The target is a DNA-binding transcriptional regulator of the AcrR family, from Pseudomonadota.

Target sequence: MARPKSDDKRNAILAAAARVIAEQGGSATTARIAKEARVAEGTLFTYFANKDDLLNQLYLDLKSGLRDVMLHGYPLDAPLRERAHHAWNAYVDWGISRPAERRAMARLTLSERITDASRKTGSDAFAPISAAIQEAAALGKLRDYPAPFVGAIMNSLAETTMDFVAHYPDDADRYRAAGFEAFWNAIAGG

Starting minibinder sequence: GDPMRELGLEVAASPNPEREHDRTSARLARRVREARRAGDPERAERADHELRRFQALFYAFLSPF

Predicted starting complex, target first:
């Protein structure tokens, strides 16, 4: 069934916000977001109490969208490497196909306006994937390093893979495979 | 440099980063409350900014999930 009309306008504002944040980061204003969404700024505030509320709801909407993509068909009962490969491919494909969402998520992650509560809610949504990463790291040479360091290495490899696949589409399968192998060897190898 | 980024790196490198994040956040939040009780709104605003910056930077060091 179609969503209520109010949900459609709210979602249009969130989509516009993602585009504006992707381009402007901290310079983004509710006036610019309303213009991008083709609504009056007053209409935007009927859906969001203030700018902080809008940004926090956008952050969670982006996290929820990524979670849904990564967990779609996620093989919960498969061996660890297969689970990691599924999640990796889904993350890489999302970053390639949704560059505005990728950039907006990165900028919101660094924003002081995103509350600690929103950050914890966003992270909890990925519990099966976070658990698989921790399990993989326990197998490798980085097992005695803090989880934030391991996560930073993983994310750097994923973003490099996204960039090379997007830039060299004729070699996409090679870069996807090499990126996953680099990730797996760095985290679980050894 | 950025003292809140440096603090975030120290917390992220600790043996239990989530526990240290919670402890550090509570300490920074106490500084906000103390400034408000003292009736010093400029000190309170600076302390609140530091708390929020620490929290944002710490989460940037976690996995993207």
């Amino acid at each position: 069934m179609a969503r209520p009309k109010s949900d459609d306008k709210r979602n249009a504002i969130l989509a516009a916000a993602a585009r504006v944040i992707a381009e402007q980061g901290g310079s983004a204003t509710t006036a610019r977001i309303a213009k991008e969404a083709r609504v009056a700024e007053g209409t935007l505030f009927t859906y969001f109490a203030n700018k902080d509320d809008l940004l926090n709801q956008l952050y969670l909407d982006l996290k929820s969208g990524l979670r849904d993509v990564m967990l779609h068909g996620y093989p919960l009962d498969a061996p660890l490497r297969e689970r990691a490969h599924h999640a990796w491919n889904a993350y890489v494909d999302w970053g390639i196909s949704r560059p505005a969402e990728r950039r907006a998520m990165a900028r919101l992650t660094l924003s002081e306006r995103i509350t600690d509560a929103s950050r914890k809610t966003g992270s909890d949504a990925f519990a099966p994937i976070s658990a698989a990463i921790q399990e993989a790291a326990a197998l490798g040479k980085l097992r005695d390093y803090p989880a934030p360091f391991v996560g930073a290495i993983m994310n750097s490899l994923a973003e490099t893979t996204m960039d090379f696949v997007a830039h060299y589409p004729d070699d996409a399968d090679r870069y996807r495979a090499a990126g996953f192998e680099a990730f797996w060897n760095a985290i679980a190898g050894g | 440099g950025d003292p809140m980024r440096e603090l975030g790196l120290e917390v992220a490198a600790s043996p239990n980063p989530e526990r240290e994040h919670d402890r550090t956040s509570a300490r920074l939040a106490r500084r906000v409350r103390e400034a408000r009780r003292a009736g010093d709104p400029e000190r309170a605003e600076r302390a609140d900014h530091e708390l929020r910056r620490f929290q944002a930077l710490f989460y940037a060091f976690l996995s993207p999930f």

All structures and binding effects here are predictions from modelled interfaces, not measurements.

## Trial 1: S14Q

Problem: The starting design is the first reference, the design to beat. Its loop residue Ser14 grazes target Pro146. What does S14Q do?

Solution: The variant ranks worse. It has no reliable bound pose, so contacts cannot explain the cost of the longer side chain.

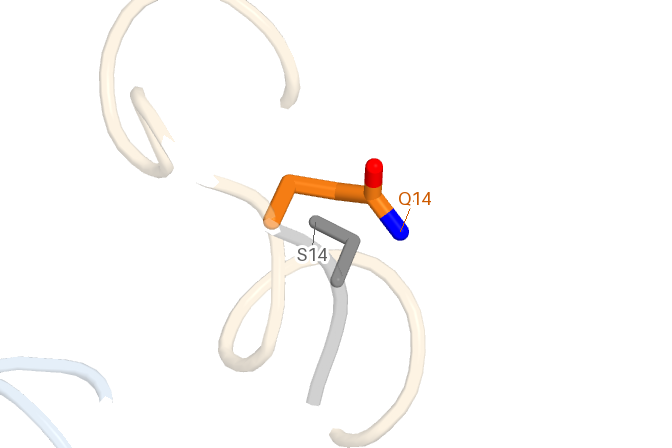
S14Q is shown with the old side chain gray and the new one orange; target residues, blue in close-ups, are too distant to appear here. Here and below, any dashes link polar atoms that lie close in one sampled model; the description keeps to bonds found in a majority of the models.

## Trial 2: A56L

Problem: Ala56, in the binder's third helix, rests against target Leu110. How does A56L fare?

Solution: Predicted affinity falls sharply, and the binder cannot be placed with confidence. Leucine suits a hydrophobic neighbour chemically, but this spot may only have room for something small.

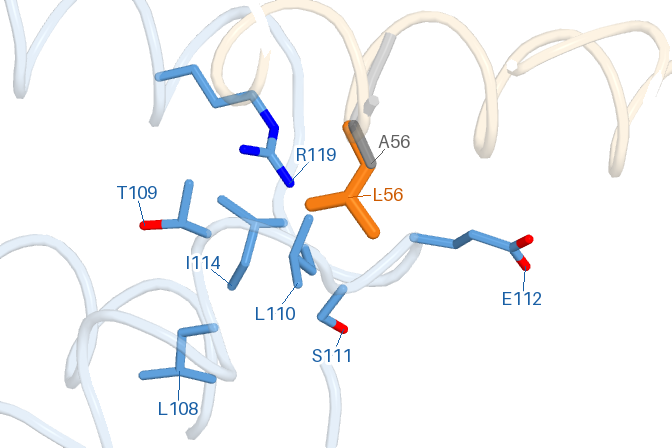
A56L is overlaid on the reference pose near target Thr109, Leu110 and Glu112.

## Trial 3: A12S

Problem: Ala12, in the binder's first helix, lies against target Pro148. What follows from A12S?

Solution: The design underperforms badly in silico, with no dependable pose. A hydroxyl may be unwelcome at this nonpolar contact, and serine also favors helices less than alanine does.

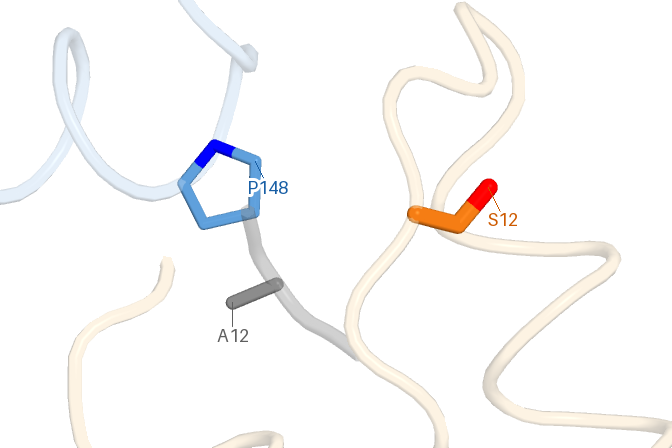
A12S is superimposed on the reference pose beside target Pro148.

## Trial 4: R53M

Problem: The binder's third helix meets target Glu112 through Arg53. What is the effect of R53M?

Solution: The variant ranks far lower, and its placement is uncertain. Methionine keeps much of arginine's length but none of its positive charge, which may matter beside a glutamate.

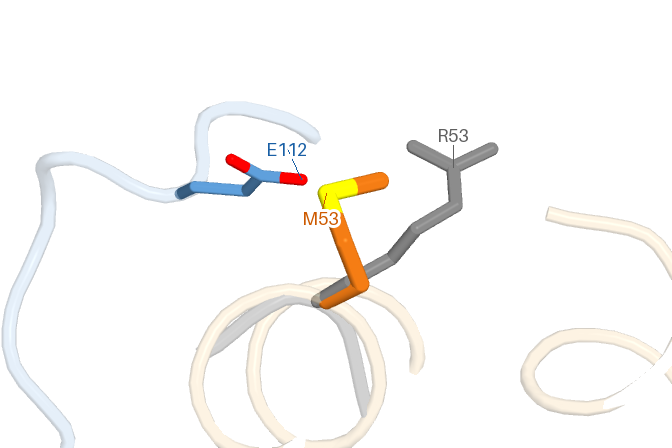
R53M is laid onto the reference pose next to target Glu112.

## Trial 5: Y59G

Problem: Binder Tyr59, also in the third helix, leans on target Arg119. How does Y59G compare?

Solution: It is expected to be a much weaker binder, and no clear pose emerges. Glycine leaves no side chain to meet Arg119 and probably loosens the helix too.

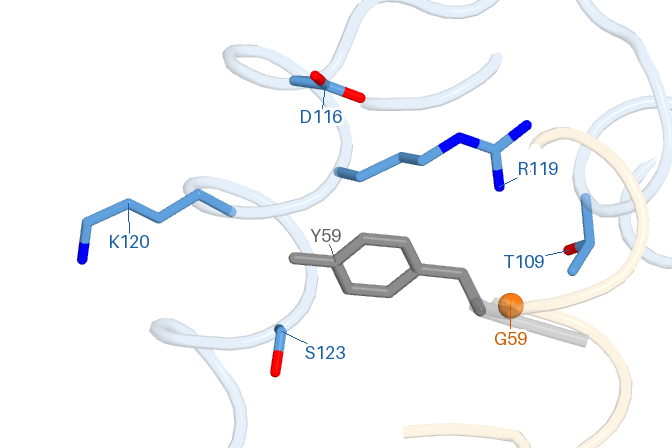
Y59G is shown among target Asp116, Arg119, Lys120 and Ser123.

## Trial 6: Y59K

Problem: What happens with Y59K, which puts a long, charged side chain at the same position?

Solution: Predicted affinity drops steeply. There is no trustworthy pose to inspect, but repulsion from target Arg119 and Lys120 is a plausible cause.

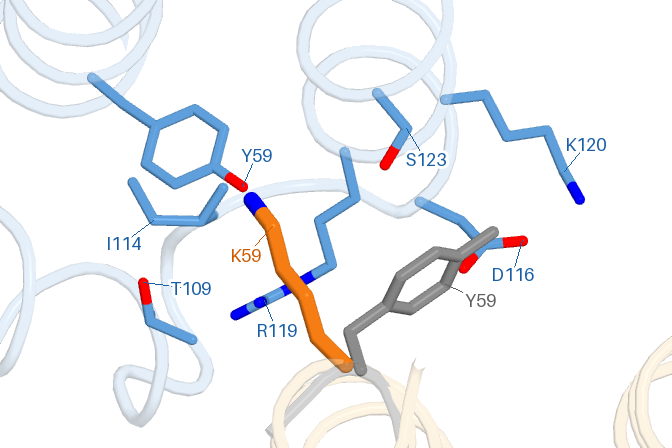
Y59K is overlaid on the reference pose near target Asp116, Arg119 and Lys120.

## Trial 7: L62F

Problem: Leu62 ends the binder's third helix and sits against target Pro148. Where does L62F rank?

Solution: It ranks higher and becomes the reference. Phe62 only brushes Pro148, so the benefit may come from adjustments elsewhere. Binder Arg52 gains a hydrogen bond to the backbone of target Glu112, while binder Arg53 loses its contact with that residue. In the binder's tail, the backbone hydrogen bond to target Lys63 passes from Pro64 to Phe65, and Pro64 trades target Tyr91 for Gly151.

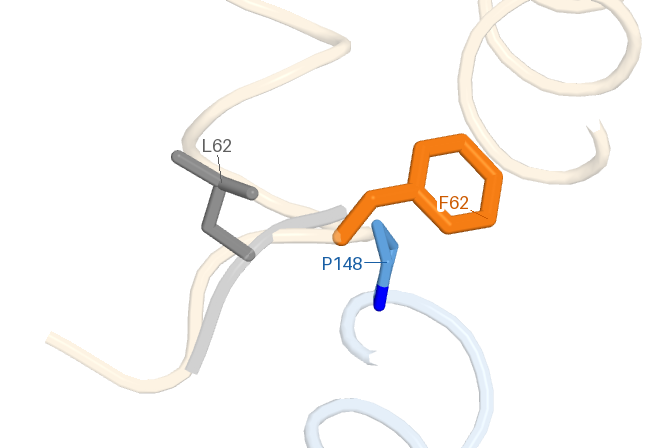
L62F is shown beside target Pro148.

## Trial 8: A12M

Problem: How does A12M, a larger nonpolar side chain facing target Pro148, affect the new reference?

Solution: The variant ranks far worse and lacks a convincing pose. Since serine also fares poorly here, the position seems to favor alanine's combination of small size and nonpolar character.

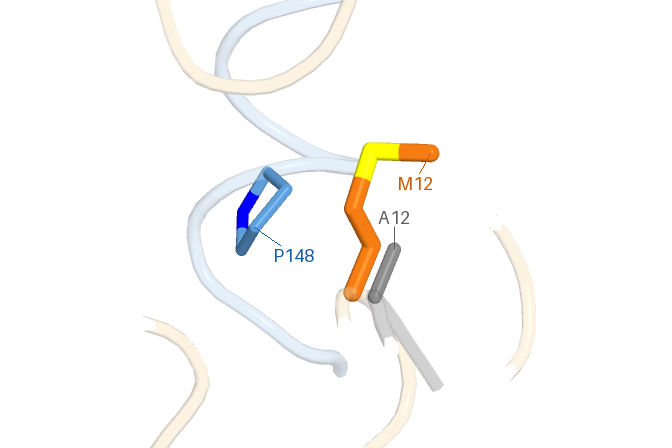
A12M appears next to target Pro148.

## Trial 9: P17I

Problem: Pro17, in the binder's second helix, also contacts target Pro148. What does P17I do?

Solution: Predicted affinity falls a long way, and the binding mode is unresolved. Proline's rigid ring may shape the start of this helix in a way that isoleucine cannot.

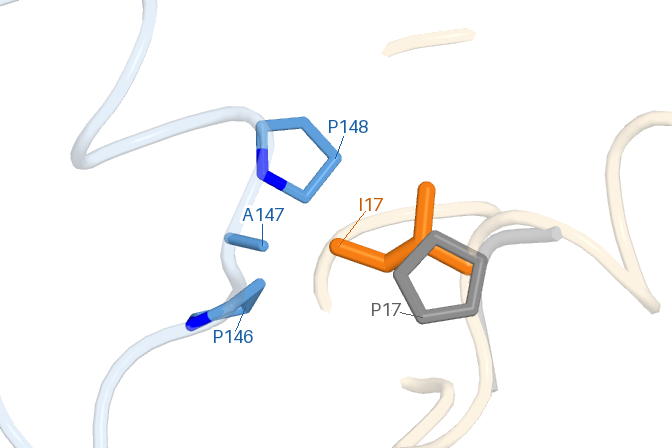
P17I is superimposed on the reference pose by target Pro146, Ala147 and Pro148.

## Trial 10: S63D

Problem: Ser63, in the binder's tail loop, lightly touches target Ser123. What comes of S63D?

Solution: The design outperforms the reference in silico, and the change is kept alongside L62F. Asp63 turns the glancing contact into a hydrogen bond with Ser123, probably because its carboxylate reaches farther and is a good acceptor.

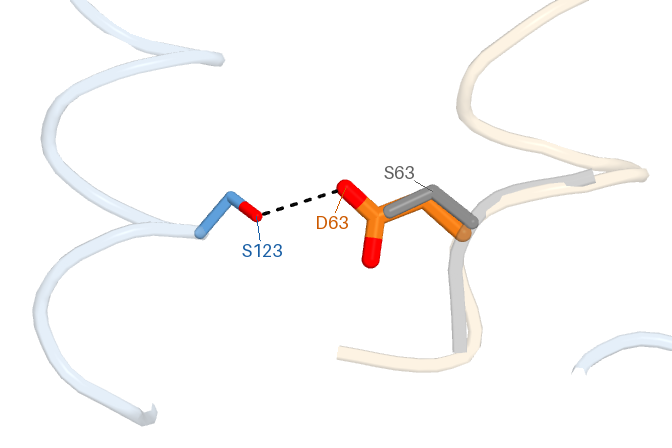
S63D is shown with target Ser123.

## Trial 11: F58G

Problem: Phe58, in the binder's third helix, makes only marginal contact with target Pro148. How does F58G fare?

Solution: It ranks much lower. Gly58 has no stable target contact, and the binder shifts. Its His49 stops packing against target Glu112, Arg52 loses its hydrogen bond there, and Ala56 leaves target Leu110 for Glu112. New contacts, including binder His21 with target Asp116, apparently do not compensate. The ring may support the binder's own fold, or glycine may destabilize the helix.

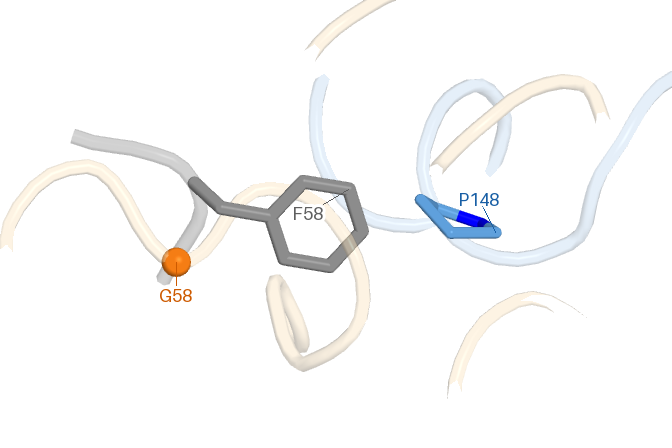
F58G is drawn near target Pro148.

## Trial 12: Y59D

Problem: Y59D replaces the binder's aromatic ring beside target Arg119 with a short acid. What is the result?

Solution: Predicted affinity is essentially unchanged, so the reference stays. Asp59 keeps the contact with Arg119 and adds a salt bridge to it, touches target Thr109, and hydrogen-bonds to the target's own Tyr59. These gains may be offset by losing the ring and by binder Asp22 now lying near the like-charged target Asp116.

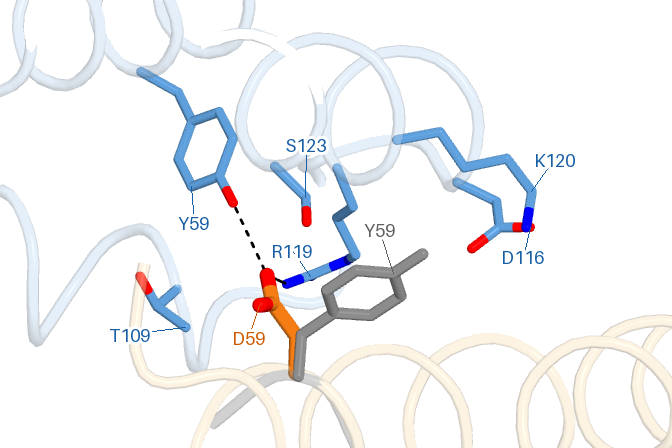
Y59D is shown with target Tyr59, Thr109, Asp116 and Arg119.

## Trial 13: R52Y

Problem: Arg52, in the binder's third helix, lies along target Glu112 and hydrogen-bonds to its backbone. How does R52Y compare?

Solution: The variant underperforms heavily in silico and yields no reliable pose. A stiff, neutral ring probably cannot replace arginine's flexible reach and positive charge at this acidic loop residue.

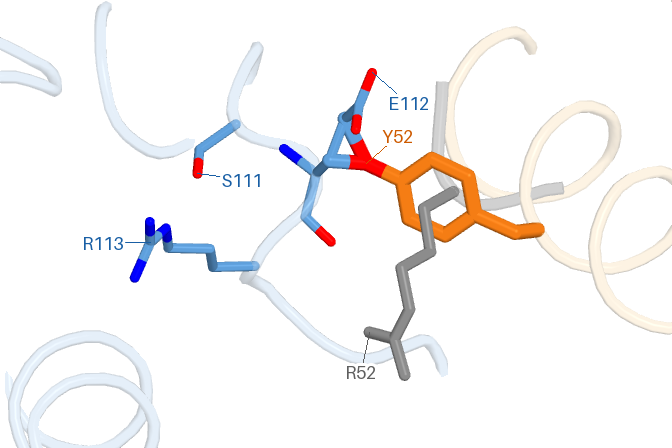
R52Y appears beside target Ser111, Glu112 and Arg113.

## Trial 14: Y59W

Problem: What happens when Y59W sets a larger ring against target Arg119?

Solution: Predicted affinity rises, making this the reference. Trp59 retains the Arg119 contact, extends over target Lys120 and Ser123, and hydrogen-bonds to target Asp116. The indole seems to suit this helix by offering both a broad face and an NH donor.

Other contacts move too and may contribute. Binder Ala13 meets target Pro146, binder His21 hydrogen-bonds to Asp116, and binder Arg52 forms a salt bridge with target Glu112. Meanwhile, binder Ala12 and Pro17 leave target Pro148, and binder Asp22 loses its salt bridge to Lys120.

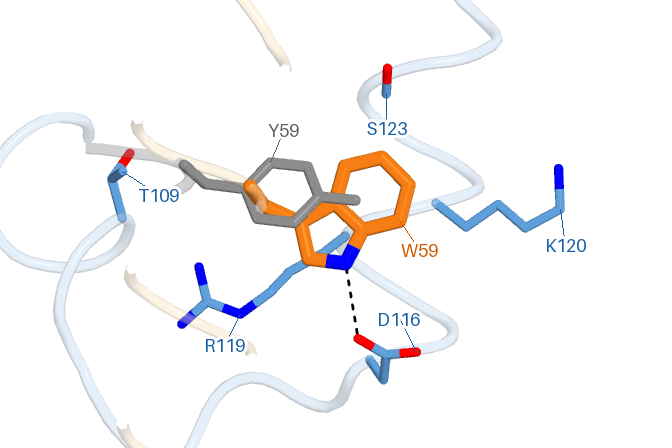
Y59W is shown among target Asp116, Arg119, Lys120 and Ser123.

## Trial 15: H21Y

Problem: His21, in the binder's second helix, now hydrogen-bonds to target Asp116. What does H21Y do?

Solution: The variant is expected to be a weaker binder and is not kept. Tyr21 preserves the hydrogen bond and adds packing against Asp116, while the tail gains a hydrogen bond to target Ser123 and a contact with target Ile133. However, salt bridges disappear between binder Arg52 and target Glu112, and between binder Asp63 and target Lys63. Those losses may outweigh the gains.

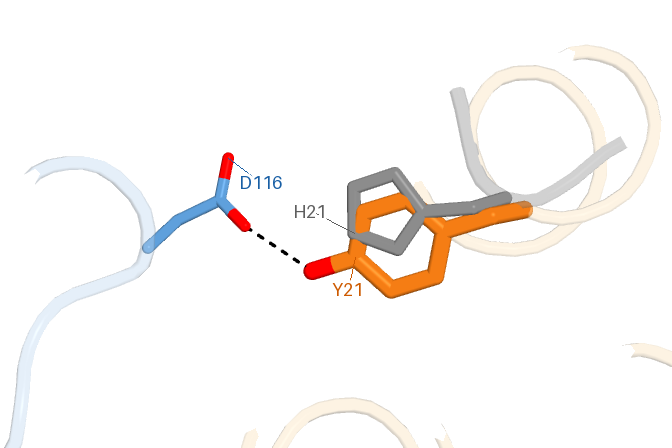
H21Y is drawn with target Asp116.

## The final design and the target's preferences

The best design carries Y59W/L62F/S63D. It ranks far better than the start and has a confidently predicted interface.

Final sequence: GDPMRELGLEVAASPNPEREHDRTSARLARRVREARRAGDPERAERADHELRRFQALFWAFFDPF

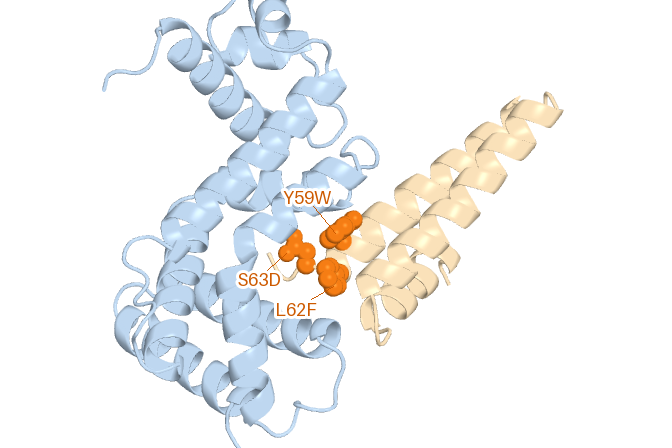
The final complex shows the target in pale blue and the binder in pale orange, with the Y59W/L62F/S63D side chains as orange spheres.

The predictions favor an interface carried by the binder's third helix and tail. In the helix, they favor tryptophan at 59 against target Asp116, Arg119, Lys120 and Ser123, a small alanine at 56 against target Leu110, and arginine at 52 beside target Glu112. Phenylalanine is preferred to leucine at 62.

In the tail, they favor aspartate at 63, near target Lys63 and Ser123. Binder Phe65 sits in a hydrophobic pocket formed by target Leu66, Met70, Tyr91, Phe126, Ile129, Ile133 and Met154. This suggests a need for a large nonpolar side chain, although no trial tests it.

The predictions also favor keeping binder Ala12, Ser14, Pro17, His21, Arg53 and Phe58 over the replacements tried, even though most make little direct contact in the final model. They disfavor extra bulk at 12 or 56, glycine at 58 or 59, lysine at 59, and the neutral replacements tried at 52 and 53.